A binder for this bacterial metallopeptidase family protein must cover a surface where aromatic and aliphatic side chains lie among charged ones. Burying the nonpolar groups is favorable, but stripping water from a neighboring charge is costly unless the binder supplies a partner for it.

The target sequence is: MIDRPRFEELVSEALDSLPAWVLERIENVEVIVEARPPRDEPGLLGRYHGIPLTERRDWSYAGVLPDTITLYQRTIERVAGGDEAKLREVVVHTVEHEVAHHFGISDERLRELGAY

The starting design, a helical minibinder of 75 residues, is: MSRSERERREARQFQRLVREIADLAAYLRAIGAGGLSDDEIMALLLAEYRRRFAGDPDVLQMIDFIDEMVRESRR

The predicted pose of the binder on its target:
């Protein structure tokens, strides 16, 4: 397992690789790294919490906490299998997957696109 | 229009675009689209959508993000 600051660097690089259009739409989304997922979901790579943009209204957004994307370092590293290039790919994929949820895209639609 | 309203409208447009492309891809897979692989089907659909929306830079950026997500999932 690489140290947390190094992993956070990879996450920052993945975010910076997103199209500028996407980055502008997630400026208010907080990205968090945790070591482990919840015990009832031990294989989880990431999670989106919040109200997708497609469901917000001006009055309903006022006063709510920022949306968050959480990445789970140990599960991501396990999937990557110790290969740094693969680690970067899994981080990018996980970030993009959770960002899609911010836009209201379901897992079903991601599967249909072949982008799950 | 406020920035928040514009962003919501764009997100709904993106969601609709994804739904249309996903539905077409699923349909083409189901009918066996001339023996094309899933990757070939997606490439053809994305190329067609880029042609349809060639004058709309916002939609082109949405198509680019779909393309990126599909490519990352193949890794």
């Amino acid at each position: 397992m690489i140290d947390r600051p190094r992993f956070e660097e990879l996450v920052s690089e993945a975010l910076d690789s997103l199209p500028a259009w996407v980055l502008e739409r997630i400026e208010n989304v907080e990205v968090i790294v945790e070591a482990r997922p919840p015990r009832d979901e031990p294989g989880l790579l990431g999670r989106y919490h919040g109200i997708p943009l497609t469901e917000r209204r001006d009055w309903s957004y006022a006063g709510v906490l920022p949306d968050t994307i959480t990445l789970y370092q140990r599960t991501i590293e396990r999937v990557a299998g110790g290969d740094e290039a693969k680690l970067r790919e899994v981080v990018v994929h996980t970030v993009e997957h959770e960002v899609a949820h911010h836009f209201g895209i379901s897992d079903e639609r991601l599967r249909e696109l072949g982008a799950y | 229009m406020s920035r928040s309203e514009r962003e919501r409208r764009e997100a709904r447009q993106f969601q609709r675009l994804v739904r249309e492309i996903a539905d077409l891809a699923a349909y083409l897979r189901a009918i066996g689209a001339g023996g094309l692989s899933d990757d070939e089907i997606m490439a053809l659909l994305l190329a067609e959508y880029r042609r349809r929306f060639a004058g709309d830079p916002d939609v082109l950026q949405m198509i680019d993000f779909i393309d990126e997500m599909v490519r990352e999932s193949r890794r």

All structures and binding changes here come from computational prediction, not from laboratory measurement. Each step edits the binder and is compared with the baseline, the best design up to that point.

The first step combines glutamine 15 to tryptophan with phenylalanine 65 to histidine. Gln15, in the binder's first helix, touches target Thr54 and Ile105 and hydrogen bonds to the Gly104 backbone; Phe65, in its third helix, rests on target Pro19, Trp21, Val22, Glu96 and Val99. In this variant, the predicted hold on the target is weaker. No reliable pose emerges, and the two edits' effects cannot be separated.

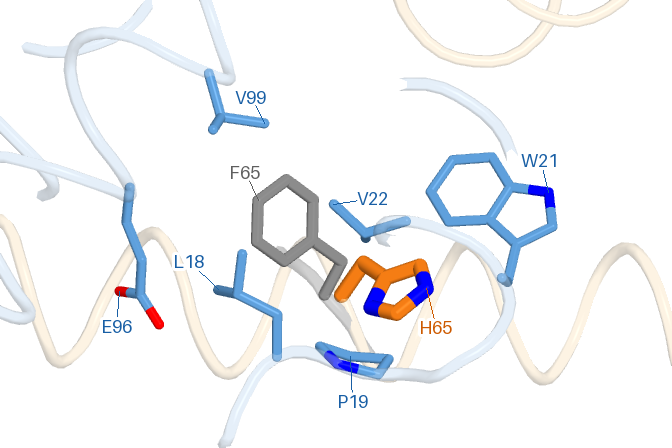
Phenylalanine 65 (gray) to histidine (orange) is overlaid on the earlier pose, with target Pro19, Trp21 and Val22 in blue. These views use one predicted model apiece and draw its polar contacts as dashes; the description keeps to bonds found in a majority of the models.

Methionine 69 to glutamate replaces a third-helix residue lying against target Glu96. The variant is predicted to perform worse than the baseline. Its placement is uncertain, but repulsion between the two carboxylates is a plausible cause.

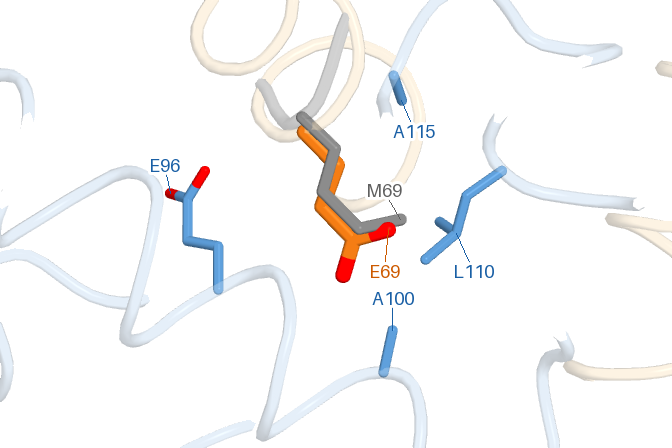
Methionine 69 to glutamate is overlaid near target Glu96 and Ala100.

Phenylalanine 65 to leucine alters only the residue covering the target patch around Pro19 and Trp21. It likely makes the binder looser than the baseline. The new contacts are unresolved; leucine, though nonpolar, may cover less of the patch.

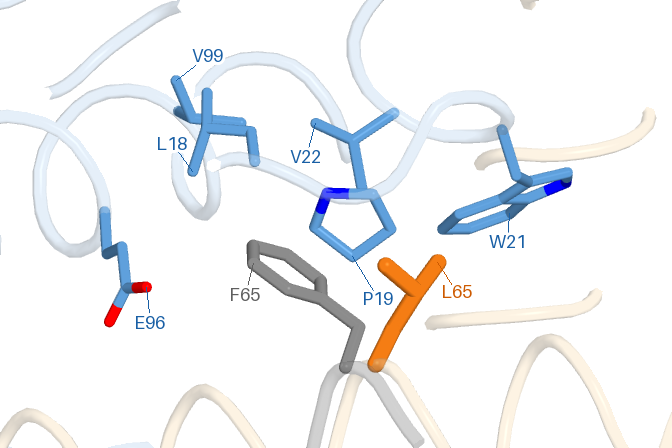
Phenylalanine 65 to leucine is overlaid near target Pro19, Trp21 and Val22.

Alanine 11 to tryptophan enlarges a first-helix residue that touches target Leu53. The computed consequence is weakened binding. No dependable arrangement is found, perhaps because an indole cannot fit where a methyl group sits.

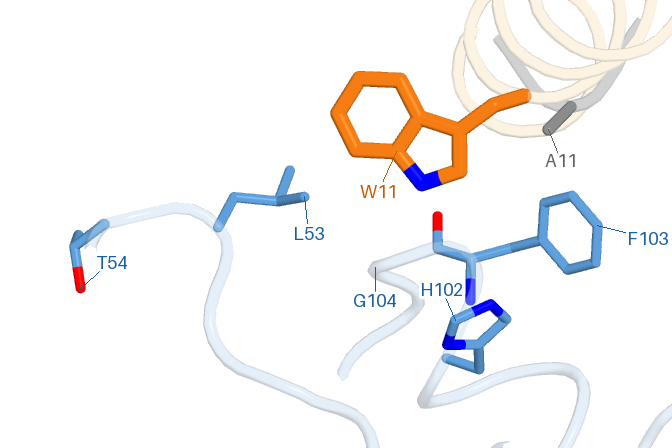
Alanine 11 to tryptophan appears with target Leu53, Thr54 and Phe103.

Alanine 25 to isoleucine, farther along that helix, changes a residue that only grazes target Glu112. Modelled association is disfavored relative to the baseline. The pose is uncertain, and so faint an original contact offers little explanation.

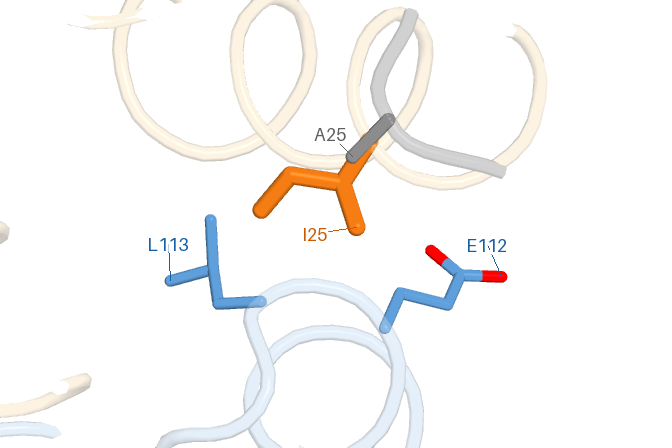
Alanine 25 to isoleucine is overlaid near target Glu112 and Leu113.

Alanine 11 to arginine returns to the position beside target Leu53. The binder's hold is expected to be weaker. Its contacts cannot be assigned, but the similar result with tryptophan suggests that space here is limited.

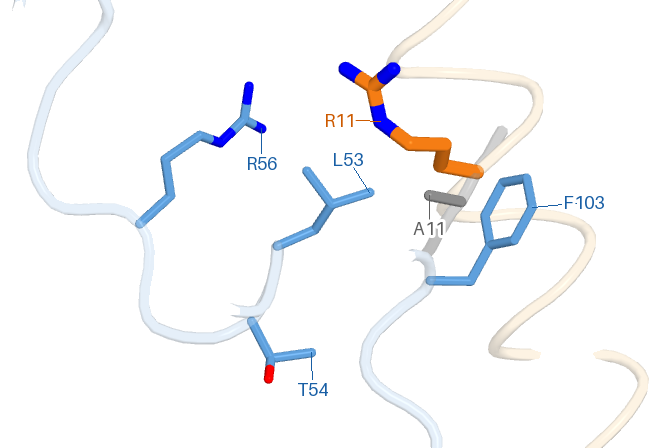
Alanine 11 to arginine appears with target Leu53 and Arg56.

The next step pairs arginine 12 to tyrosine with aspartate 23 to tyrosine, both in the first helix. Binder Arg12 leans on target Thr54, while binder Asp23 forms a salt bridge with target Arg109, close to the like charge of Glu112. In the prediction, the variant performs worse than the baseline. It has no settled pose; losing the salt bridge may contribute, although neither edit is tested alone.

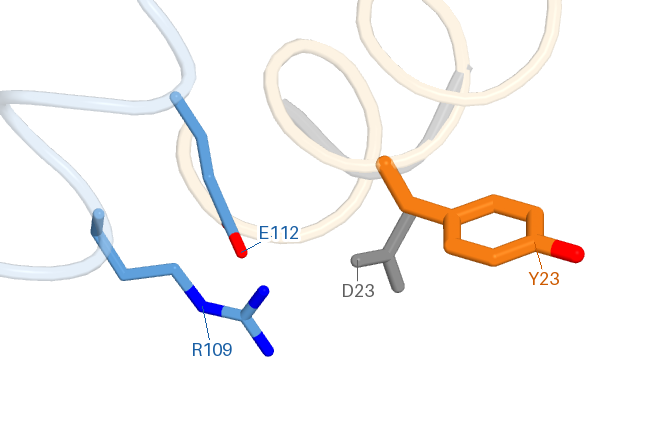
Aspartate 23 to tyrosine is overlaid near target Arg109 and Glu112.

Serine 2 to arginine is made together with glutamine 61 to phenylalanine. The binder's Ser2, in its opening loop, brushes target Asp58, and its Gln61, in the third helix, lies against target Trp21. The pair likely gives a looser binder than the baseline. Without a trustworthy structure, the cause remains open.

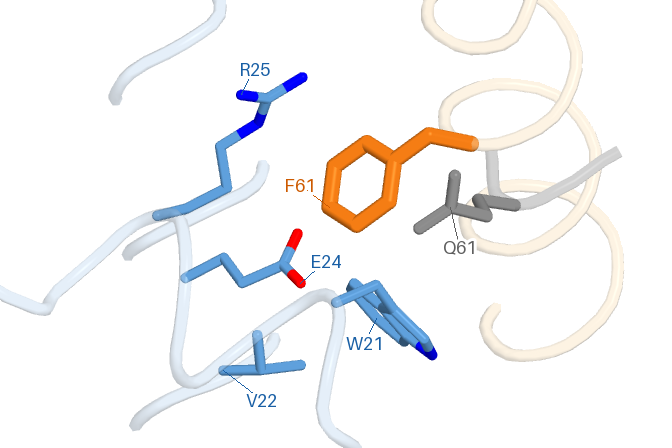
Glutamine 61 to phenylalanine appears with target Trp21 and Arg25.

Methionine 62 to serine shortens another third-helix neighbor of target Trp21. The predicted consequence is weakened binding. The geometry is unresolved, but a small hydroxyl side chain probably cannot replace methionine's nonpolar contact with the indole.

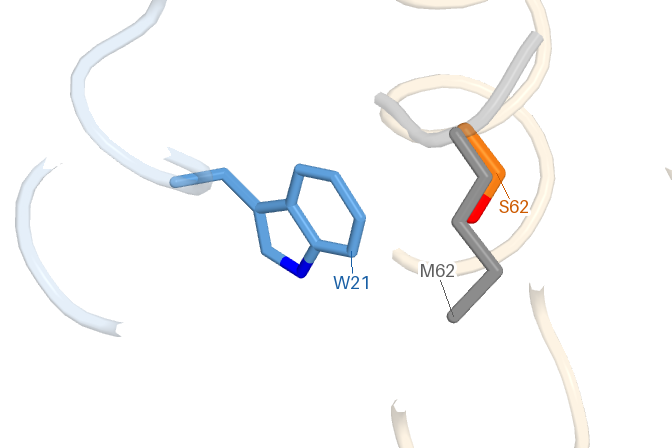
Methionine 62 to serine is overlaid beside target Trp21.

Alanine 22 to tyrosine places a ring where the first helix meets target Glu112 and Leu113. For this binder, computed association is less favorable than for the baseline. No clear pose results, possibly because the helix approaches too closely to admit tyrosine.

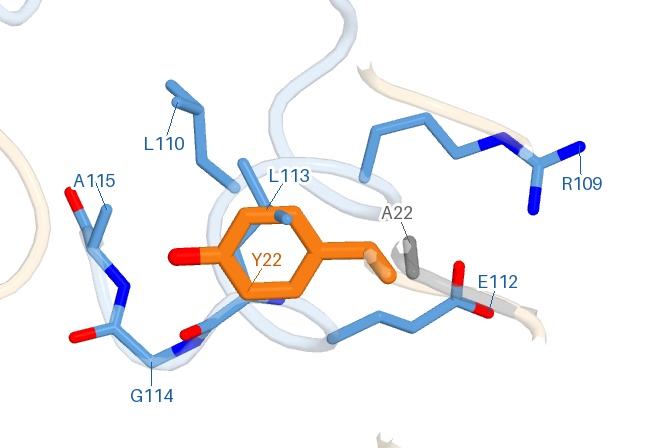
Alanine 22 to tyrosine is overlaid near target Glu112 and Leu113.

Phenylalanine 65 to tryptophan enlarges the ring facing target Pro19, Trp21 and Val22. The variant's modelled hold is weaker. Its contacts are uncertain, though the result suggests that aromatic character alone is insufficient and shape also matters.

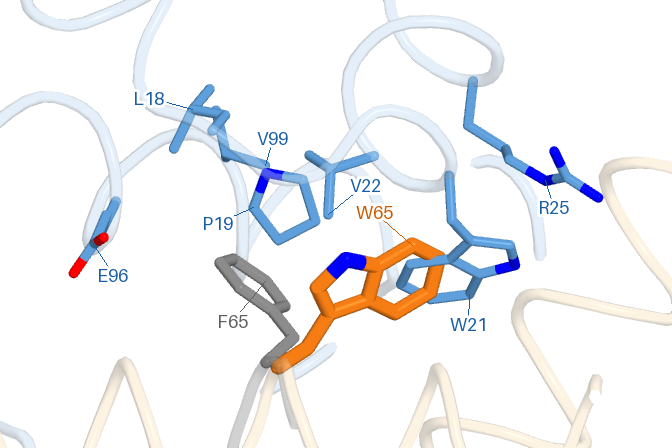
Phenylalanine 65 to tryptophan is overlaid near target Pro19, Trp21 and Val22.

Glutamine 61 to tyrosine exchanges the amide beside target Trp21 for a phenol. The variant is expected to perform worse than the baseline. It cannot be placed reliably, so nothing indicates that the two rings stack.

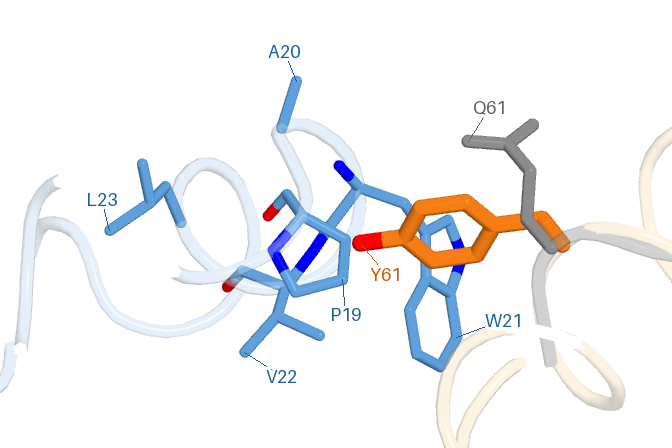
Glutamine 61 to tyrosine is overlaid near target Pro19 and Trp21.

Phenylalanine 65 to lysine puts a charge at the position touching target Pro19, Trp21, Val22, Glu96 and Val99. The edit likely loosens binding relative to the baseline. No firm pose supports a salt bridge to target Glu96. Taken with the other replacements, this suggests a preference for a nonpolar ring of phenylalanine's size.

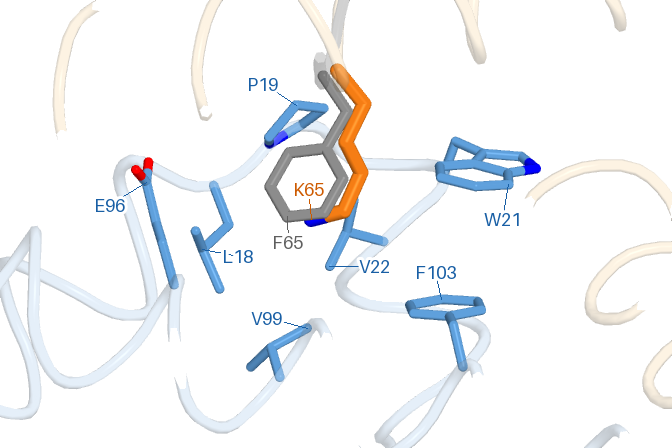
Phenylalanine 65 to lysine is overlaid near target Trp21, Glu96 and Val99.

Another step joins glutamate 7 to aspartate with glutamate 68 to methionine. Binder Glu7, in the first helix, has no persistent target contact, whereas binder Glu68, in the third, presses against the similarly charged target Glu96. The predicted consequence is greatly strengthened binding, and both edits enter the baseline. Asp7 now lies against target Arg25 and forms a salt bridge with it, and Met68 contacts target Ser17 and Glu96. Elsewhere, binder Phe65 loses touch with target Glu96 and Val99, binder Arg3 nears target Arg25, and binder Glu72 comes against target Glu96. The added ion pair and the relief of repulsion at position 68 plausibly outweigh these new like-charge approaches, but neither edit can be credited individually.

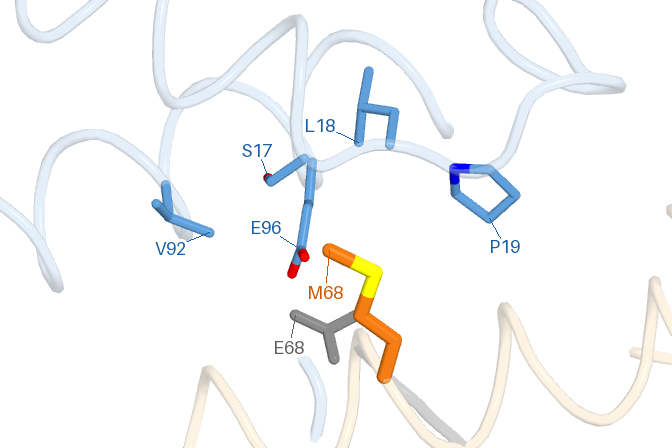
Glutamate 68 to methionine appears with target Ser17, Pro19 and Glu96.

On this baseline, glutamine 15 to tyrosine accompanies aspartate 23 to asparagine. Binder Gln15 contacts target Thr54, Gly104 and Ile105, hydrogen bonding to the glycine backbone, and binder Asp23 pairs with target Arg109. Predicted association is strongly disfavored relative to the baseline. No credible pose remains; disruption of the hydrogen bond, the salt bridge or both could be responsible.

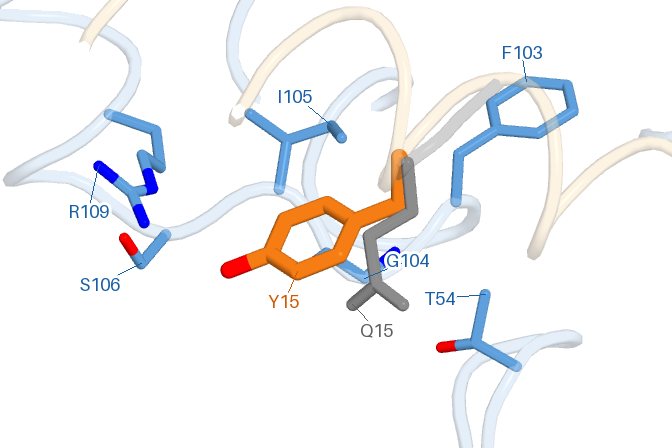
Glutamine 15 to tyrosine is overlaid near target Thr54, Gly104 and Ile105.

Glutamine 61 to phenylalanine is now made alone, at a residue that both touches target Trp21 and hydrogen bonds to it through the binder's backbone. The computed hold on the target is far weaker. The new contacts are unknown, but as with tyrosine, a rigid ring may crowd the indole where a flexible amide fits.

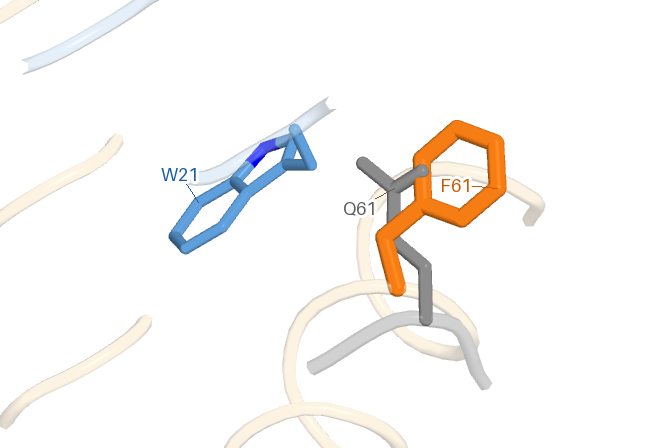
Glutamine 61 to phenylalanine appears beside target Trp21.

Arginine 74 to isoleucine changes a residue in the binder's terminal loop that has no stable contact with the target. The variant is predicted to perform better than the baseline, and the edit is kept. Ile74 settles against target His93, and the like-charge approach of binder Glu72 to target Glu96 disappears. The branched nonpolar side chain may help anchor the loop.

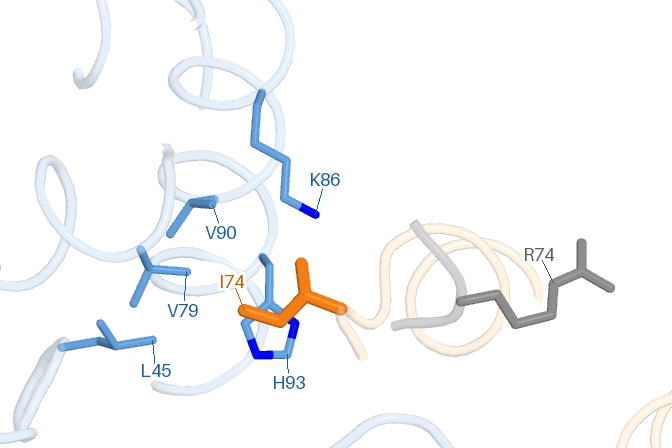
Arginine 74 to isoleucine appears near target Val90 and His93, with the old binder overlaid on the new pose.

Glutamate 72 to histidine replaces an acid at the end of the third helix that touches target Val92 and Glu96. Modelled association is favored over the baseline, and the edit is carried forward. His72 keeps both contacts and hydrogen bonds to target Glu96, while its backbone bonds to target His93. Binder Arg8 gains a hydrogen bond to the backbone of target Arg56, and binder Met69 leaves target Glu96. The likely benefit is that the target carboxylate now faces a donor in place of another acid.

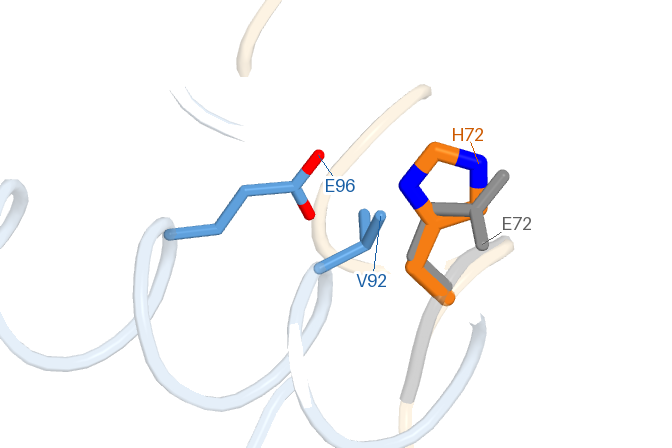
Glutamate 72 to histidine appears with target Val92 and Glu96.

The best design overall carries Asp7, Met68, His72 and Ile74. Its interface is confidently modelled, and it is predicted to bind far better than the starting design.

Its sequence is: MSRSERDRREARQFQRLVREIADLAAYLRAIGAGGLSDDEIMALLLAEYRRRFAGDPDVLQMIDFIDMMVRHSIR

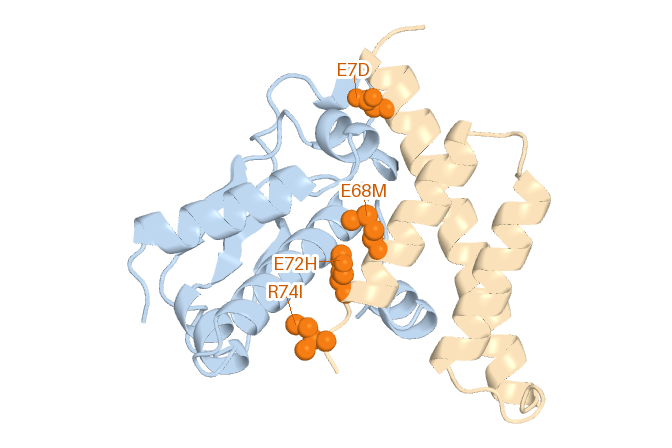
The final complex shows the target in pale blue and the binder in pale orange, with side chains that differ from the start as orange spheres.

The predictions favor a binder whose first and third helices share a nonpolar face. Binder Phe14, Val18 and Ile21 cover the target's Trp21, Phe103, Ile105 and Leu113, although those binder positions are not varied. Around target Trp21, the preferred residues are glutamine at binder position 61, methionine at 62 and phenylalanine at 65. Alanine is favored at 11, 22 and 25 over the larger residues tried. Binder Gln15 and Asp23 supply polar contacts that appear worth keeping, on the evidence of paired edits only.

At the edges, the predictions favor aspartate at binder position 7 opposite target Arg25 together with methionine at 68, which finally rests on target Pro19. They also favor a hydrogen bond donor at 72 for target Glu96, and a nonpolar side chain at 74 against target Val90 and His93. They disfavor acids facing target Glu96, aromatic rings at binder position 61, smaller or charged side chains on the patch around target Trp21, and added bulk where the first helix presents alanine.